Side-chain changes in a nanobody against a halobacterial FAS1-like dehydratase domain

The target is a FAS1-like dehydratase domain-containing protein from Halobacteria, possibly a single domain of it: MDVSLPPEEGDTYTYERTFTTEEVESFAELSHDDQPVHSVPDDEGRLMVQGLLTATLPTAIGSALGVLAYHMDNHFHRPVYTGEPITCETTLTDVEERDDRYDIRGENVCTNADGEEVLTGSFEGVVWKE

The starting design is a 123-residue nanobody: ELQLVESGGGLVQAGGSLTVSCAASGFTFGIQLMGWSRQAPGKERELVAMIFGDGGIYYADTVEGRFTISRDNAKNTLYLQMNSLKPEDTAMYYCVAIALASWTVNSPLHFYWGQGTQVTVSG

Predicted complex (target, then binder):
Amino acid sequence: MDVSLPPEEGDTYTYERTFTTEEVESFAELSHDDQPVHSVPDDEGRLMVQGLLTATLPTAIGSALGVLAYHMDNHFHRPVYTGEPITCETTLTDVEERDDRYDIRGENVCTNADGEEVLTGSFEGVVWKE
Amino acid sequence: ELQLVESGGGLVQAGGSLTVSCAASGFTFGIQLMGWSRQAPGKERELVAMIFGDGGIYYADTVEGRFTISRDNAKNTLYLQMNSLKPEDTAMYYCVAIALASWTVNSPLHFYWGQGTQVTVSG
Repeated sequence: MDVSLPPEEGDTYTYERTFTTEEVESFAELSHDDQPVHSVPDDEGRLMVQGLLTATLPTAIGSALGVLAYHMDNHFHRPVYTGEPITCETTLTDVEERDDRYDIRGENVCTNADGEEVLTGSFEGVVWKE
Repeated sequence: ELQLVESGGGLVQAGGSLTVSCAASGFTFGIQLMGWSRQAPGKERELVAMIFGDGGIYYADTVEGRFTISRDNAKNTLYLQMNSLKPEDTAMYYCVAIALASWTVNSPLHFYWGQGTQVTVSG
């Protein structure tokens, strides 16, 4: 992931991930969710990925940017399966420079290989100047 | 590699408060989230609270409004402040983290667990 500073309005970042069955199984150990879709493979050997695990996609971009979010909003539209490459794109929609920080707003869109949106969201946060 | 060490567990009366903490040390390519999972005797683990690497927070419905997760980045320490404790909050509380294995495309996620700290709520 290639991140440039300082952040600018309109900057766009991408990150791609293919979740594995091992990752889905490991996440299931954290939660009370023992639904078969997360533990019993389908006819194609896939598991459905938990929504909270999918939310790590925009987090990877935010962490690389150094964003400290105080508001995040995520909407899950379609199931994500193990073995499926998912691309997350973050666009900075508002960047306001302050003396000691940047106040940032952004939008996240994650899509599957067919171009269908699986997760959309927005965030508000800060990036502190060094 | 990332290591997680919990502390602060103990015995507390129902209605009381307790704070548990988790010290994180070692190298990682990027923590995507940290949080707390708990396991009561004879029950499955339950995700209690999580804080994402960019600051987003999640709480389980069973603890929302009573528990507060926070992170001190300078000390690399995660906290769970537990108020209005109930006997059903009795459990081993584990610090958990998910981090990138590398900065490469399709980097695997590594899962880390602490040893746990016991919280017992009497009454």

Numbering runs sequentially along each chain, with no antibody scheme. The nanobody's CDR3 reaches from target Arg17 and Thr18 to the helix bearing target Glu23, Phe27 and Leu30, where framework residues join in. CDR1 and CDR2 sit against a second helical stretch, around target Leu52 to Gly62. All structures and binding outcomes here are computed, not measured. Each design modifies the best one so far, the incumbent.

1. Change: p.Leu100Val. Predicted effect on the binder's hold: tighter. In CDR3, Leu100 grazes target Tyr15 and Arg17, while valine brushes only the arginine. Binder Trp103 gains packing on target Ala60 and Ser63, although binder Gln32 loses its hydrogen bond to that alanine's backbone. The smaller side chain may let the loop settle better. This becomes the incumbent.

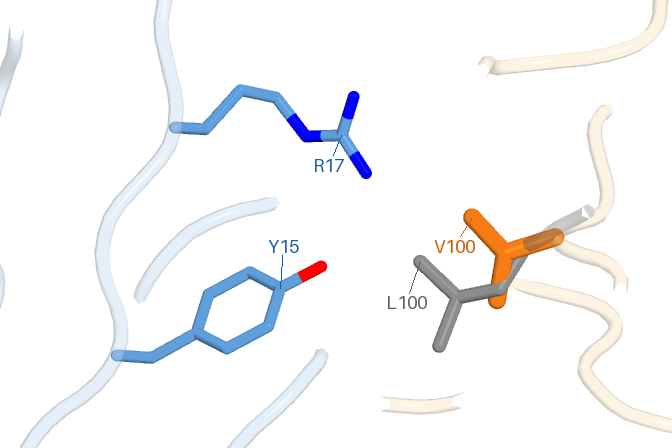
The p.Leu100Val change near target Tyr15 and Arg17, with the old side chain gray, the new one orange and target residues blue. Only one of the repeated predictions is pictured each time, with dashes for its possible hydrogen bonds; some don't hold up in repeat predictions, and the text doesn't count them.

2. With p.Asn106Thr, the binder is expected to bind less strongly. Asn106 in CDR3 rests on target Arg17 and hydrogen-bonds to the backbone of target Thr18. Threonine makes no lasting contact, probably because its hydroxyl cannot reach as far as the amide. The incumbent stays.

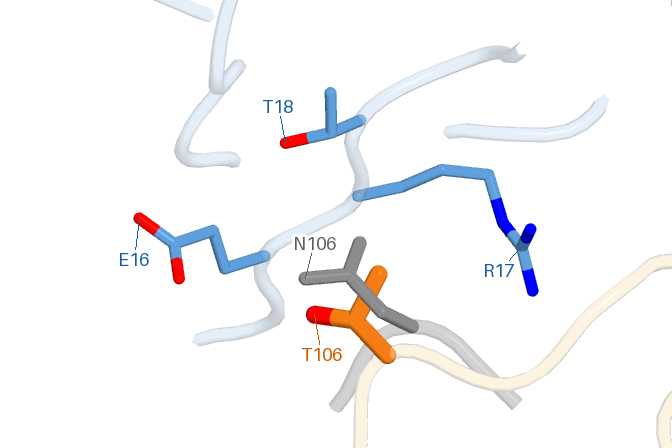
The p.Asn106Thr change beside target Glu16, Arg17 and Thr18.

3. In the modelled complex, p.Leu109His binds far less favorably than the incumbent. Leu109 in CDR3 lies against target Arg17, Phe19 and Glu23, with a backbone hydrogen bond to the last. The variant cannot be placed reliably and is dropped. A polar, rigid ring plausibly fits this spot poorly.

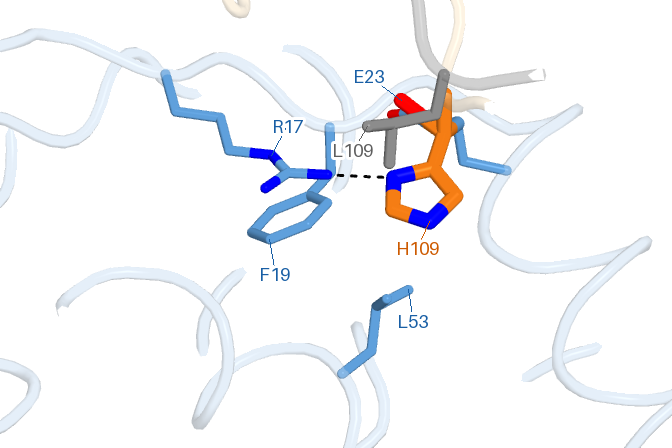
The p.Leu109His change among target Arg17, Phe19, Glu23 and Leu53.

4. p.Gln32Ser + p.Gly53Ala on the binder: predicted binding sharply down against the incumbent. Gln32 in CDR1 lightly touches target Thr56, Thr59 and Ala60, and Gly53 in CDR2 skims target Thr59 and Ser63. With no dependable structure for the pair, the contacts cannot explain the loss. Neither change is kept.

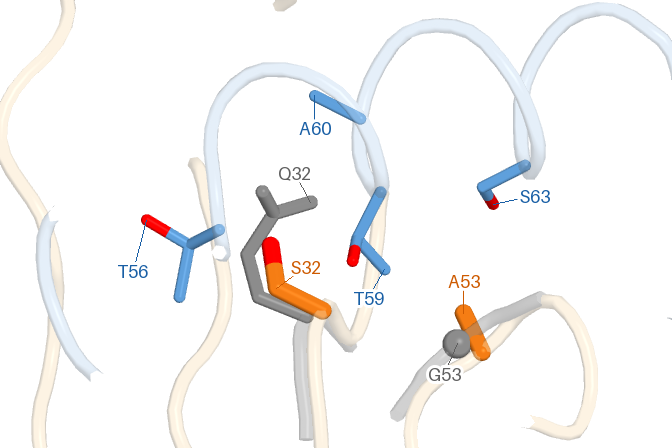
The p.Gln32Ser + p.Gly53Ala changes with target Thr56, Thr59, Ala60 and Ser63.

5. Changes: p.Val105Asp + p.Leu109Met. Computed effect on the hold: tighter. In CDR3, Asp105 keeps valine's packing on target Glu16 and adds a hydrogen bond to its backbone, despite their like charges. Binder Asn106 gains a backbone-to-backbone bond with the same residue. Met109 gives up target Phe19 and the hydrogen bond to target Glu23, but reaches target Leu53. Either better strand pairing or methionine's flexible reach could be responsible, and both changes enter the incumbent.

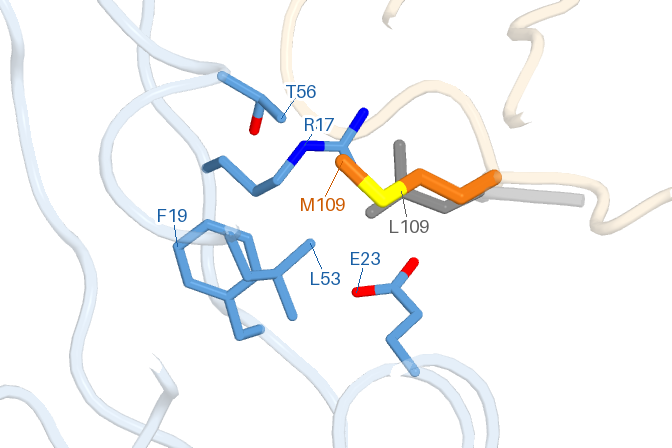
The p.Leu109Met change among target Arg17, Phe19, Glu23, Leu53 and Thr56.

6. Given p.Tyr58Lys + p.Val100Ile, the binder is predicted to bind much less strongly. In the incumbent, Tyr58 of CDR2 covers target Leu52 and binder Val100 just reaches target Arg17. The variant's placement is uncertain. A charge beside leucine or extra bulk in CDR3 could hurt, and both changes are discarded.

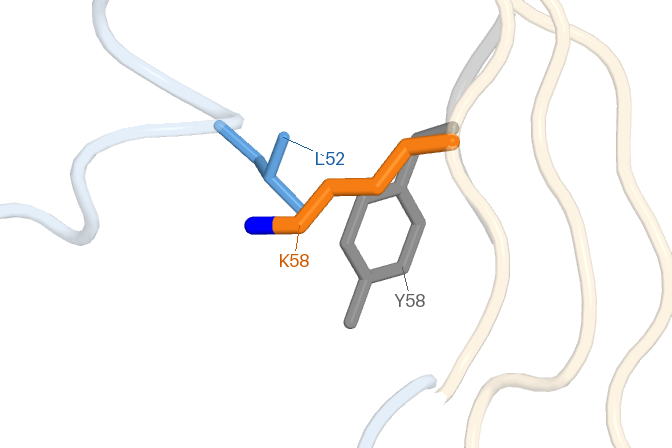
The p.Tyr58Lys change near target Leu52, with the variant laid onto the earlier design's pose.

7. In complex with the target, the p.Gln32Leu variant is predicted to bind more favorably than the incumbent. Binder Gln32 at this point touches and hydrogen-bonds to target Thr56. Leucine forgoes the bond and packs against both target Thr56 and Ala60, whose methyl groups likely suit a nonpolar partner. Binder Asp54 loses contact with target Met72, but this design takes over as incumbent.

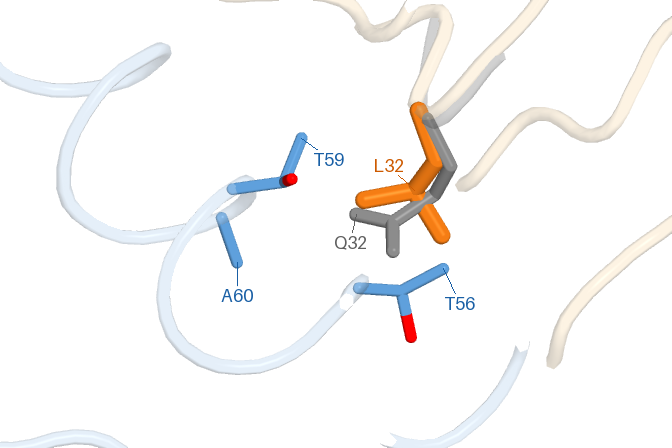
The p.Gln32Leu change facing target Thr56, Thr59 and Ala60.

8. p.Gly55His + p.Tyr58Val on the binder: modelled binding down. Within CDR2, His55 leans on target Ala69, which glycine only grazes, and Val58 still meets target Leu52. Nearby contacts shuffle: binder Phe52 trades target Thr59 for Leu52, and binder Ser37 loses its hydrogen bond to the backbone of target Leu30. Neither change can be blamed alone, and the incumbent stands.

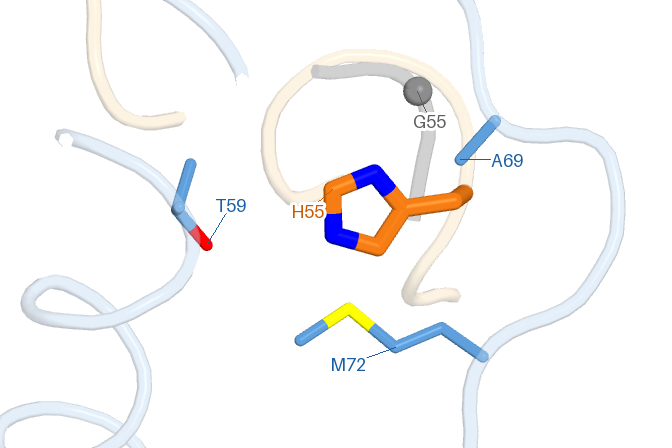
The p.Gly55His change near target Thr59, Ala69 and Met72.

9. Changes: p.Asp105Trp + p.Phe111Arg. Predicted effect on the hold: far looser. Binder Asp105 bonds to the backbone of target Glu16, while Phe111 in CDR3 nestles among target Glu23, Ser26, Phe27 and Leu30. No trustworthy pose emerges for the variant. Bulk at the strand and charge on a largely nonpolar helix face are both plausible costs, and the pair is rejected.

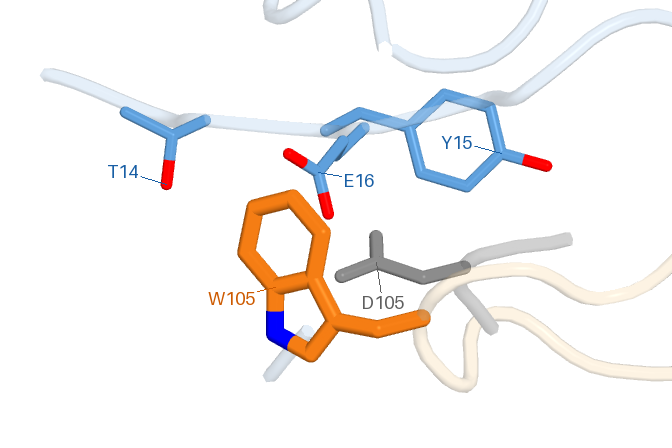
The p.Asp105Trp change beside target Thr14, Tyr15 and Glu16.

10. If the binder takes p.Asn106Pro, it is expected to bind less strongly. Proline touches target Tyr15 but loses asparagine's hydrogen bonds to target Glu16 and Thr18, as fits a residue with neither a backbone NH nor a side-chain amide. Binder Asp105 also leaves target Glu16. New contacts between binder Thr104 and target Met1 apparently fall short of compensating, so asparagine stays.

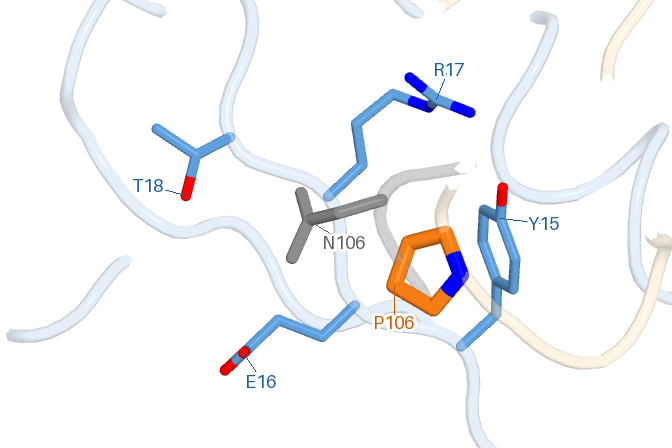
The p.Asn106Pro change along target Tyr15, Glu16, Arg17 and Thr18.

11. In the computed complex, p.Val100Trp binds far less favorably than the incumbent. Where valine only brushes target Arg17, tryptophan presses on target Tyr15 and Ala60, and binder Thr104 gains a hydrogen bond to that tyrosine. These added contacts do not explain the result, though the large ring may strain the loop. Valine is retained.

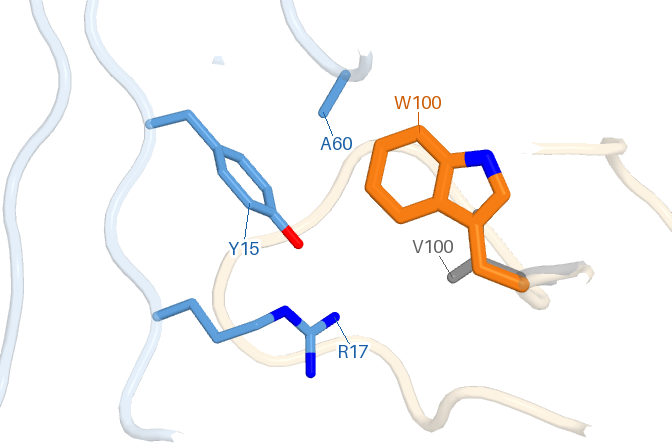
The p.Val100Trp change with target Tyr15, Arg17 and Ala60.

12. p.Gly55Ser on the binder: predicted binding down. Serine sits more fully against target Ala69, and its neighbors rearrange. Binder Asp54 swaps target Thr59 for Leu68, binder Phe52 swaps target Ala55 for Leu52, and binder Met50 loses that leucine. Glycine may permit a CDR2 turn that a side chain disturbs, and it stays in place.

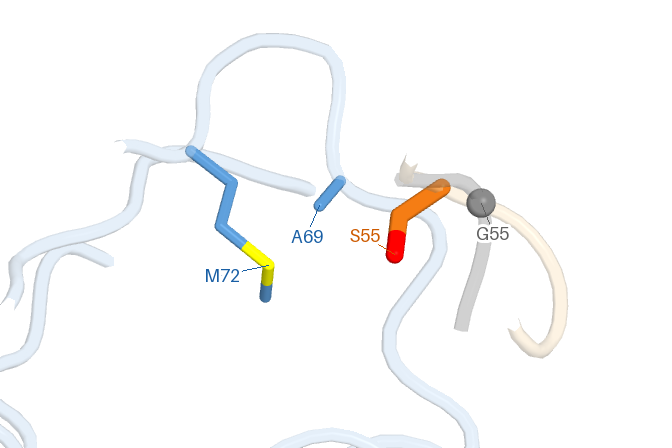
The p.Gly55Ser change near target Ala69 and Met72.

13. Changes: p.Asp105Val + p.Asn106Ile. Modelled effect on the hold: much looser. Binder Val105 has no stable contact, and Ile106 merely skims target Glu16. Their predecessors' hydrogen bonds to target Glu16 and Thr18 vanish, which probably releases this part of CDR3. The incumbent is unchanged.

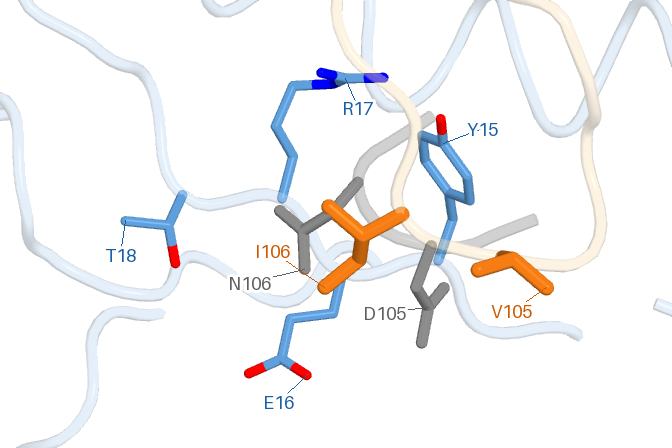
The p.Asp105Val + p.Asn106Ile changes along target Tyr15, Glu16, Arg17 and Thr18.

14. With p.Asn106Ile alone, the binder is predicted to bind far less strongly. Isoleucine keeps none of asparagine's contacts with target Glu16, Arg17 and Thr18, although binder Met109 picks up target Phe19. This change suffices for a large loss even with binder Asp105 present, so it could account for much of the previous result. It is dropped.

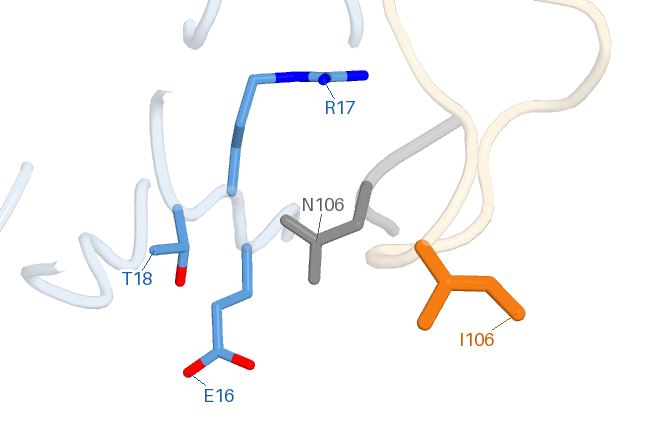
The p.Asn106Ile change beside target Glu16, Arg17 and Thr18.

15. The p.Gly53Ala + p.Phe111Leu variant is computed to bind less favorably than the incumbent. Binder Leu111 holds target Ser26 and Leu30 but loses the ring's reach to target Glu23 and Phe27. Binder Ala53 adds only a light touch on target Leu68, while its neighbor Asp54 loses a backbone hydrogen bond to target Ser63. Either site could contribute, and neither change is carried forward.

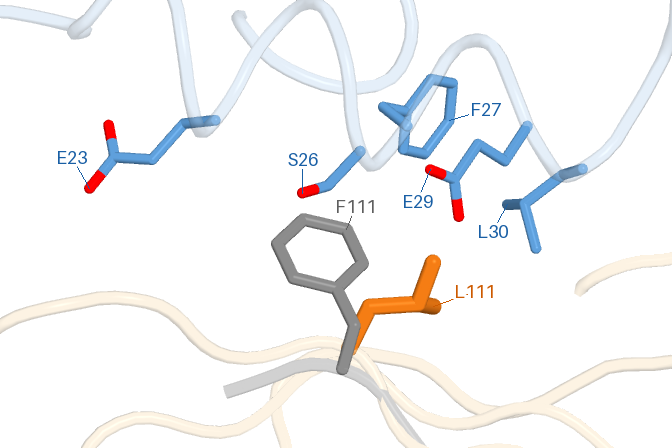
The p.Phe111Leu change against target Glu23, Ser26, Phe27, Glu29 and Leu30.

The best overall is design 7, carrying p.Gln32Leu + p.Leu100Val + p.Val105Asp + p.Leu109Met. It has a confidently modelled interface and is predicted to bind far better than the start.

Its sequence is: ELQLVESGGGLVQAGGSLTVSCAASGFTFGILLMGWSRQAPGKERELVAMIFGDGGIYYADTVEGRFTISRDNAKNTLYLQMNSLKPEDTAMYYCVAIAVASWTDNSPMHFYWGQGTQVTVSG

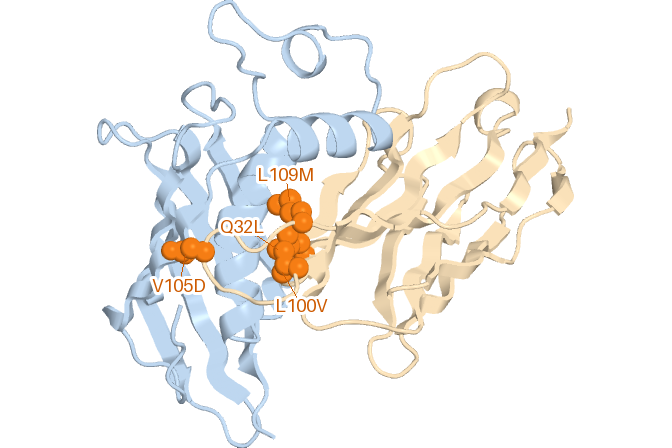
The whole final complex, with the target pale blue, the binder pale orange and side chains that differ from the start as orange spheres.

For this target, the predictions favor nonpolar packing on the helices. That means leucine at binder position 32 against target Thr56 and Ala60, and probably a phenylalanine ring at binder position 111, which joins Val96, Ile98 and Trp113 over target Phe27 and Leu30. Binder Phe52, Tyr58 and Trp103 supply aromatic packing along the second helical stretch. At binder position 109, methionine or leucine is preferable to histidine.

Along target Glu16 to Thr18, the predictions favor hydrogen bonds to the backbone. Asparagine at binder position 106 outperforms threonine, proline and isoleucine, while binder Asp105 is favored in combination with Met109. The models also prefer a compact valine at binder position 100 and glycine at 55. Avoid enlarging these two just to gain contact, since tryptophan and serine, respectively, touch more of the target yet weaken predicted binding.